The target is ribosome maturation factor RimM.

Target sequence: MFEKDKWMTIGEIVAPQGLRGDLRIKPSSDFPERFTKPGKRWIQKTDELPTEIKLTKGKLIPGKSIYVLSIEGVSTRSSAEEIIGWKLVIPIDSRPMLSKDEYHYHDLIGLEARRGPSKALIGYVTDLIKGGNDLLEIELVEGKKVLVPFVKEIVPEIEIKEKWLLINPPPGLLEL

Starting binder sequence: MRVKYPDLEKFNKEDLRDYAYGLVDYAFLKYERTAEELGEPDLDKVDKIFVLADYFYRYFVLN

A model of the two together, with the target as the first chain:
Amino acid sequence: MFEKDKWMTIGEIVAPQGLRGDLRIKPSSDFPERFTKPGKRWIQKTDELPTEIKLTKGKLIPGKSIYVLSIEGVSTRSSAEEIIGWKLVIPIDSRPMLSKDEYHYHDLIGLEARRGPSKALIGYVTDLIKGGNDLLEIELVEGKKVLVPFVKEIVPEIEIKEKWLLINPPPGLLEL
Amino acid sequence: MRVKYPDLEKFNKEDLRDYAYGLVDYAFLKYERTAEELGEPDLDKVDKIFVLADYFYRYFVLN
Repeated sequence: MFEKDKWMTIGEIVAPQGLRGDLRIKPSSDFPERFTKPGKRWIQKTDELPTEIKLTKGKLIPGKSIYVLSIEGVSTRSSAEEIIGWKLVIPIDSRPMLSKDEYHYHDLIGLEARRGPSKALIGYVTDLIKGGNDLLEIELVEGKKVLVPFVKEIVPEIEIKEKWLLINPPPGLLEL
Repeated sequence: MRVKYPDLEKFNKEDLRDYAYGLVDYAFLKYERTAEELGEPDLDKVDKIFVLADYFYRYFVLN
């Protein structure tokens, strides 16, 4: 079996960032922690075996769908340039398991959106918009579609079996 | 497809700022893919995402 069957590509090194060896990564993973949580990762030149590296820092670039990573041992722009085009990979068995704070996309579509202590119906989830940060698209009962960040502070309760979720929007969010 | 559900209470101010910018990054990615595939992006959705990102920044980062 080829070694590729054991690895999952999560991104591509596309450019250097600055002069100190930081790297711009175009992500192909829906999980930000794969780029921001320090620890082991692997980089892979096309048709070669992955090389283990240590991610020391990772952050999403403001205004772009690109992460900037610092890798131990890659501390100059020249050494960053040497690995442009390489893939960022992780072992396939390290894919995240669904936890109590994770949901399947299909379980969220169609849920009632409810608000306030009375849990009054205000609309329905029509889409989940994936990106660096996930958004619910909610069609309000009056027909307007709004975007709601999928975070605990704004969506504090989710009841999959009863098919609703609670929205606690900051002032003005639903009027955007 | 699996979806993470972050707890902003654990975010410092830099993390909140990065979250706000992550919303804008998605708008640019969506715009690029639509232009490549269809020739015309869904500008209304892109505009809504920019408005939301600005709102998030003002509400959670600046306040």

All structures and binding outcomes here are computed, and experiments would be needed to confirm them.

## Design 1: V3F and Y55W

In the prediction, V3F with Y55W appears to improve binding over the starting binder. In the binder's strand, F3 keeps the backbone hydrogen bond to target Y103 and still lies against Y105, L128 and F150, but trades packing against Y103 for K130. In the second helix, W55 stays against target P170, L173 and L176 while losing the hydrogen bond to the P170 backbone. Larger rings may cover these mostly nonpolar patches better, though neither swap is tested alone. This design becomes the template, the best so far and the base for further swaps.

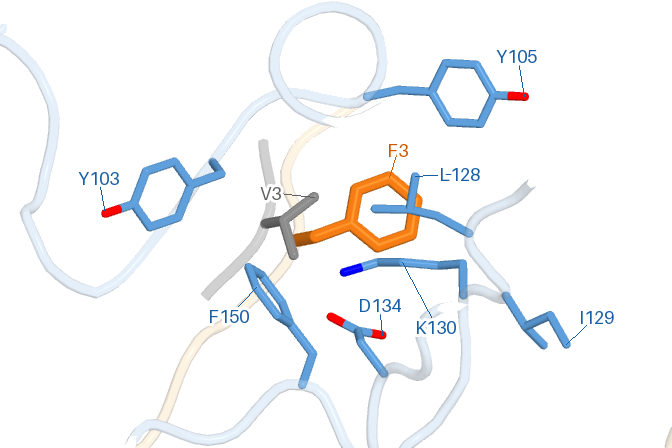
V3F near target Y103, Y105, L128 and F150, with the old side chain gray, the new one orange and target residues blue. Here and below, any dashes link polar atoms that lie close in one sampled model; only those that persist from model to model count as bonds in the text.

## Design 2: K4H and D7R

As for K4H with D7R, the binder ends up with weaker predicted binding than the template. In the strand, H4 keeps its backbone bond to target D134 and gains packing and a hydrogen bond with E102. In the following loop, R7 rests against target K152, as D7 does. A positive charge beside that lysine may be unfavorable, but the contacts do not clearly explain the decline. Neither swap is kept.

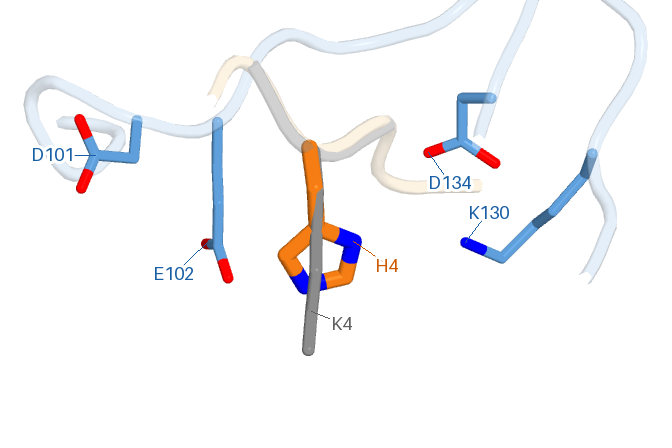
K4H near target D101, E102, K130 and D134.

## Design 3: I49V and F60Y

Per the model, binding after I49V and F60Y moves neither up nor down appreciably, and the template stands. Both positions lie in the second helix. Residue 49 only grazes target L135 and L147 with either side chain. Y60 keeps contact with target E153 but loses I154, and the binder shifts on the target.

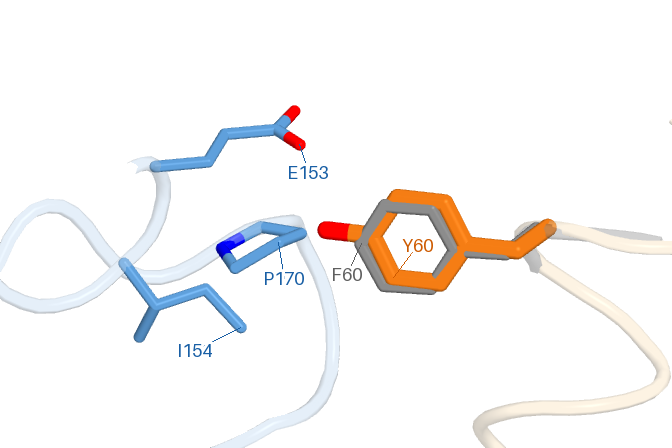
F60Y near target E153, I154 and P170, with the old binder overlaid on the new pose.

## Design 4: D7W

Given D7W, predicted binding drops sharply. The template's loop aspartate sits against target K152, whereas the tryptophan variant cannot be placed reliably on the target. The loop may tolerate a bulky ring poorly or depend on aspartate for its shape, but there are no dependable new contacts to settle this. D7 stays.

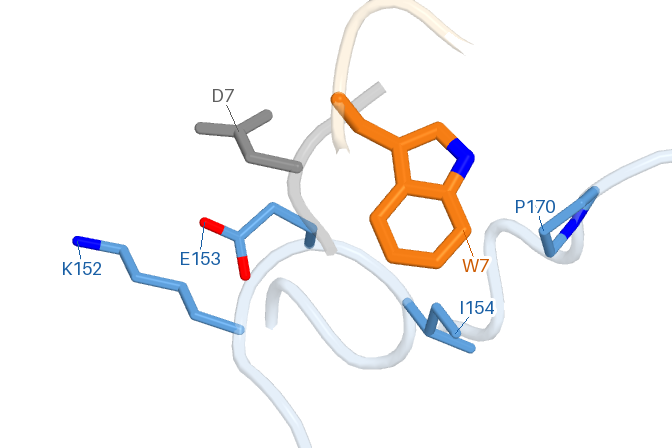
D7W with target K152, E153, I154 and P170.

## Design 5: Y5M and P6F

Y5M with P6F appears to have little effect on predicted binding. In the binder's loop, M5 keeps most of the tyrosine's packing, including target Y103, F150 and I158, but loses the hydrogen bond to the V155 backbone. F6 lies against target N133 in place of V151 and adds a backbone hydrogen bond with F150, plausibly through the amide hydrogen that proline lacks. The gain and loss may cancel. The template is unchanged.

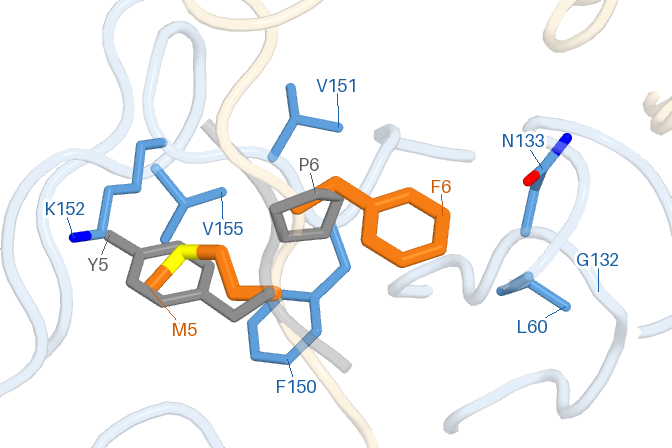
Y5M and P6F near target N133, F150, V151 and V155, with the old binder overlaid on the new pose.

## Design 6: F3I and Y59W

With F3I and Y59W, the binder ends up binding worse in the model. I3 retains the strand's pairing and the phenylalanine's neighbors, and adds packing against target Y103 and L108. In the second helix, W59 meets target P170 and P171, just as tyrosine does. Elsewhere, binder R2 loses target H104 and binder E9 gains packing against target E153. These changes offer no clear cause, and both swaps are dropped.

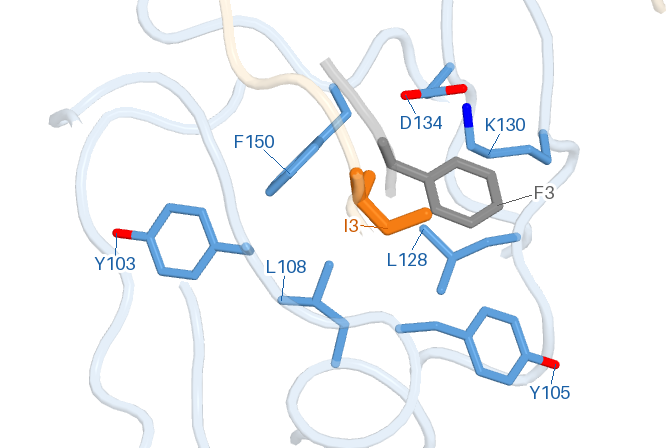
F3I among target Y103, Y105, L108, L128 and F150.

## Design 7: M1N and K48Q

Per the model, binding after M1N and K48Q hardly moves relative to the template. At the binder's N terminus, N1 loses the backbone bond to target Y105 and the contact with K130. In the second helix, Q48 still touches target L147 but no longer bonds to the K145 backbone. The lost interactions seem to contribute little. Neither swap is carried forward.

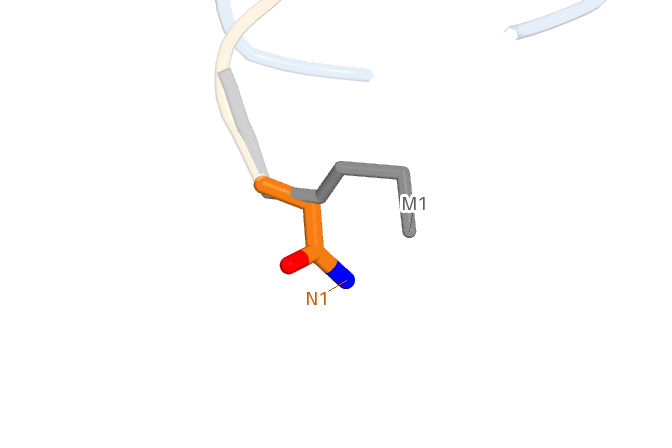
M1N, with the old binder overlaid on the new pose and no target residue near enough to draw.

## Design 8: Y5R and P6V

Given Y5R and P6V, predicted binding rises. R5 preserves much of the tyrosine's packing and its bond to the backbone of target V155. It adds a salt bridge with target D101 and hydrogen bonds to Y103 and the P156 backbone, despite the nearby positive charge of K152. V6 gives up packing against target V151 and gains a backbone bond with F150, while binder I49 settles against target L135.

Design 5 makes the same F150 bond without a net benefit, which suggests that arginine's polar contacts matter, although no design isolates them. Both swaps enter the template.

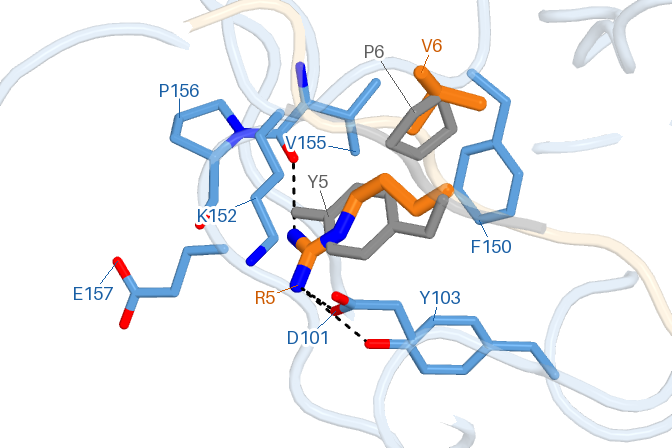
Y5R and P6V near target D101, Y103, F150 and P156, with the old binder overlaid on the new pose.

## Design 9: Y26L

Y26L appears to improve predicted binding greatly. From the binder's first helix, tyrosine contacts target I129 and G131, whereas leucine contacts I129 and L135. Binder I49 also gains target I129, while binder L23 eases away from target N133. The compact, branched leucine probably fits this aliphatic patch better than a long ring with a polar tip, letting both helices close around it. L26 joins the template.

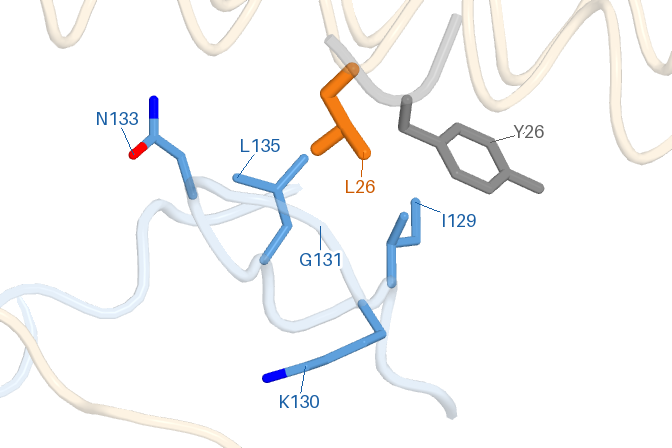
Y26L near target I129, G131, N133 and L135.

## Design 10: Y19A and L23K

As for Y19A with L23K, the binder ends up far worse in predicted binding. In the first helix, Y19 lies against target N133 and V151 and bonds to N133 through its backbone, while L23 skims N133 and L135. Neither replacement holds a lasting contact. Binder L26 also loses target I129 and L135, and binder K45 loses target I129. Removing a ring and adding a charge beside the nonpolar patch may unseat the helix. Both swaps are discarded.

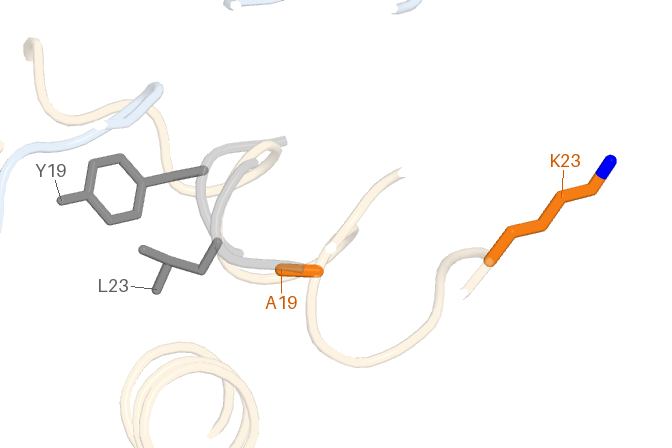
Y19A and L23K, with the old binder overlaid on the new pose and no target residue near enough to draw.

## Design 11: E9S

Per the model, binding after E9S stays close to the template's. This loop position bonds to target E153 through its backbone, which serine does too, so the side chain seems to matter little. Binder L23 regains target N133, and binder R5 loses its hydrogen bond to target Y103. The template keeps E9.

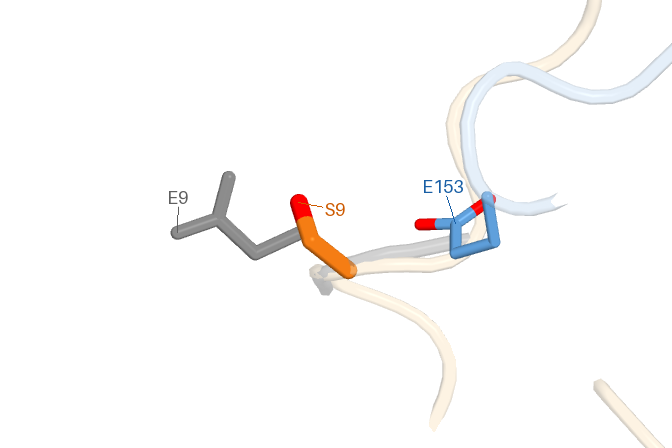
E9S beside target E153, with the old binder overlaid on the new pose.

## Design 12: K45R and N63Q

Given K45R and N63Q, computed binding stays about level. In the second helix, R45 reproduces the lysine's salt bridges with target D127 and E137 and its packing against I129, suggesting that either positive side chain serves. The binder's last residue makes no persistent contact in either form. Binder I49 loses target I129. Neither swap is adopted.

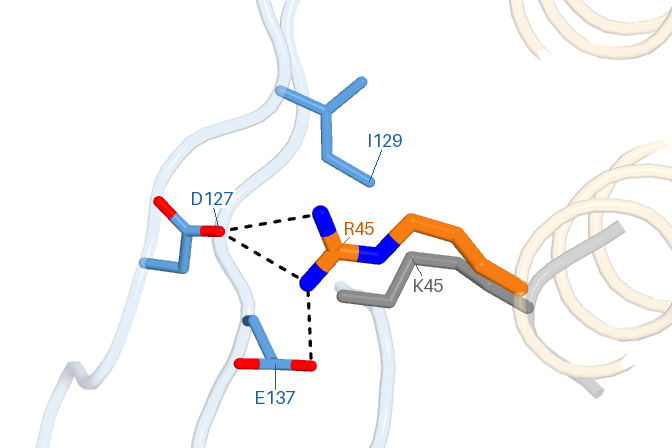
K45R near target D127, I129 and E137.

## Design 13: F56K

F56K appears to impair predicted binding severely. In the second helix, F56 only brushes target P149, and the lysine variant yields no trustworthy bound structure. So light a contact does not explain the loss. The ring may support the binder's own fold, or a charge may be costly in this nonpolar setting. F56 is retained.

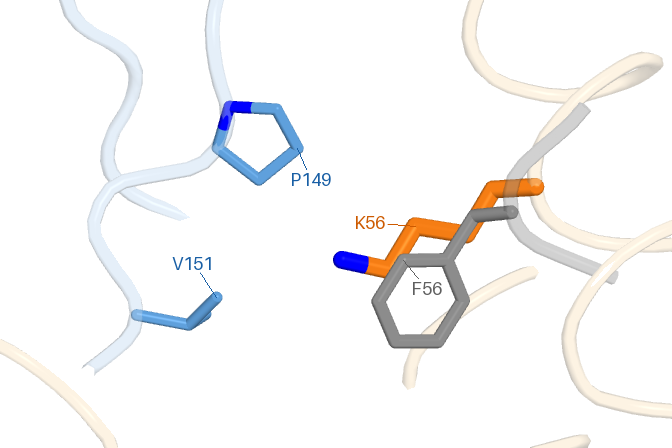
F56K with target P149 and V151.

## Design 14: R5E and L26P

With R5E and L26P, the binder ends up binding far worse in the model. E5 keeps the backbone bond to target D101 but replaces the salt bridge with like charges in close proximity, and the hydrogen bonds to Y103, V155 and P156 disappear. Binder residues 26 and 49 both lose target I129 and L135, and proline may also distort the first helix. A new backbone bond between binder G22 and target G132 evidently does not compensate. Either swap could drive the loss, and neither is kept.

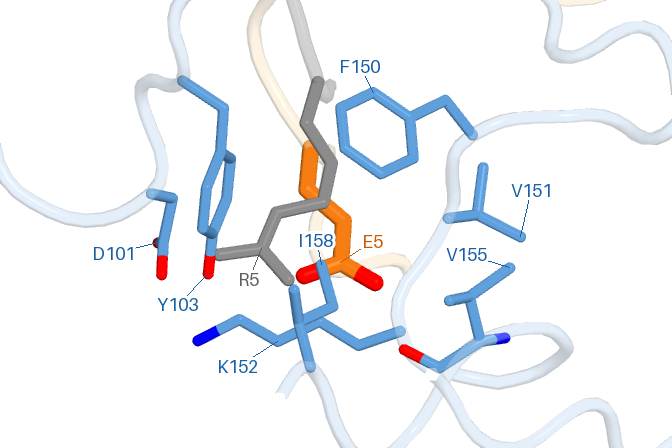
R5E near target D101, Y103, F150 and K152.

## Design 15: Y19D and F56S

Per the model, binding after Y19D and F56S moves steeply downward. In the template, Y19 covers target N133 and V151, and F56 lies at the edge of target P149. The variant's placement is too uncertain to assign contacts. Small polar residues in place of these rings may weaken the interface, the fold or both, consistent with designs 10 and 13. The template stands.

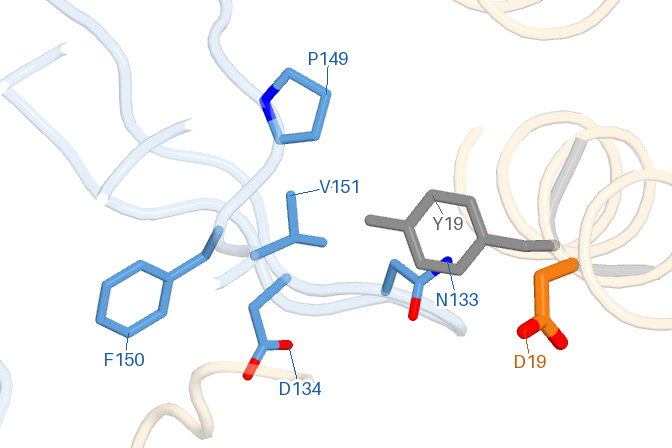
Y19D with target N133, P149, F150 and V151.

## Design 16: R5Y and V6P

Given R5Y and V6P, which restore the starting loop residues, predicted binding drops far below the template's. Y5 still packs into the same site but lacks the salt bridge with target D101 and the hydrogen bonds to Y103 and P156. P6 regains target V151 but loses the backbone bond with F150. Binder L8 and E9 also lose their backbone bonds to target E153, suggesting that the pair helps position the rest of the loop. R5 and V6 remain.

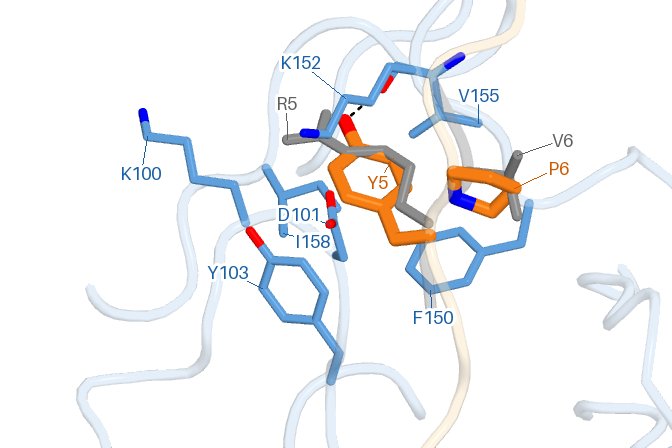
R5Y and V6P near target D101, Y103, F150 and K152.

## Overall result and target preferences

The best design overall is design 9, which carries V3F, Y5R, P6V, Y26L and Y55W and is predicted to bind far better than the starting binder.

Final binder sequence: MRFKRVDLEKFNKEDLRDYAYGLVDLAFLKYERTAEELGEPDLDKVDKIFVLADWFYRYFVLN

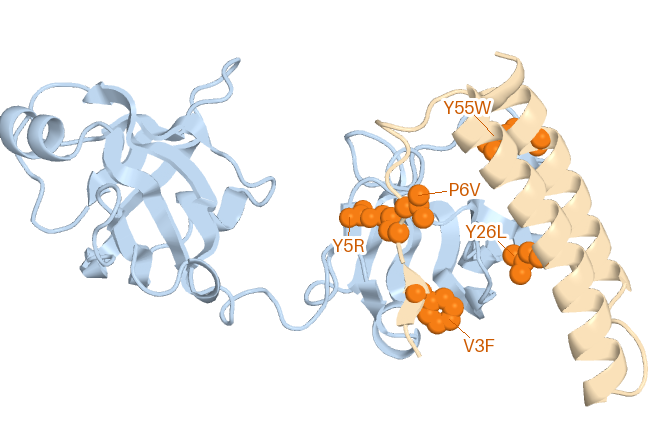
The final complex, with the target pale blue, the binder pale orange and side chains that differ from the start as orange spheres.

The predictions favor a binder whose strand and loop pair with the target backbone at D101, Y103, F150 and K152. Arginine at binder position 5, facing target D101, is favored together with valine at 6, whose backbone can donate a hydrogen bond. Phenylalanine at 3 and tryptophan at 55 are likewise favored as a pair, each on a largely nonpolar patch.

The clearest single preference is leucine at binder position 26, against target I129 and L135. The best design also retains aromatic rings at 19 and 56, leucine at 23, aspartate at 7, and a positive residue at 45 facing target D127 and E137. Binder positions 1, 9, 48, 49, 60 and 63 tolerate the swaps tried.

The predictions argue against tryptophan at binder position 7 and lysine at 56. On the evidence of paired swaps, they also disfavor glutamate at 5 with proline at 26, tyrosine at 5 with proline at 6, and small residues at 19 combined with lysine at 23 or serine at 56.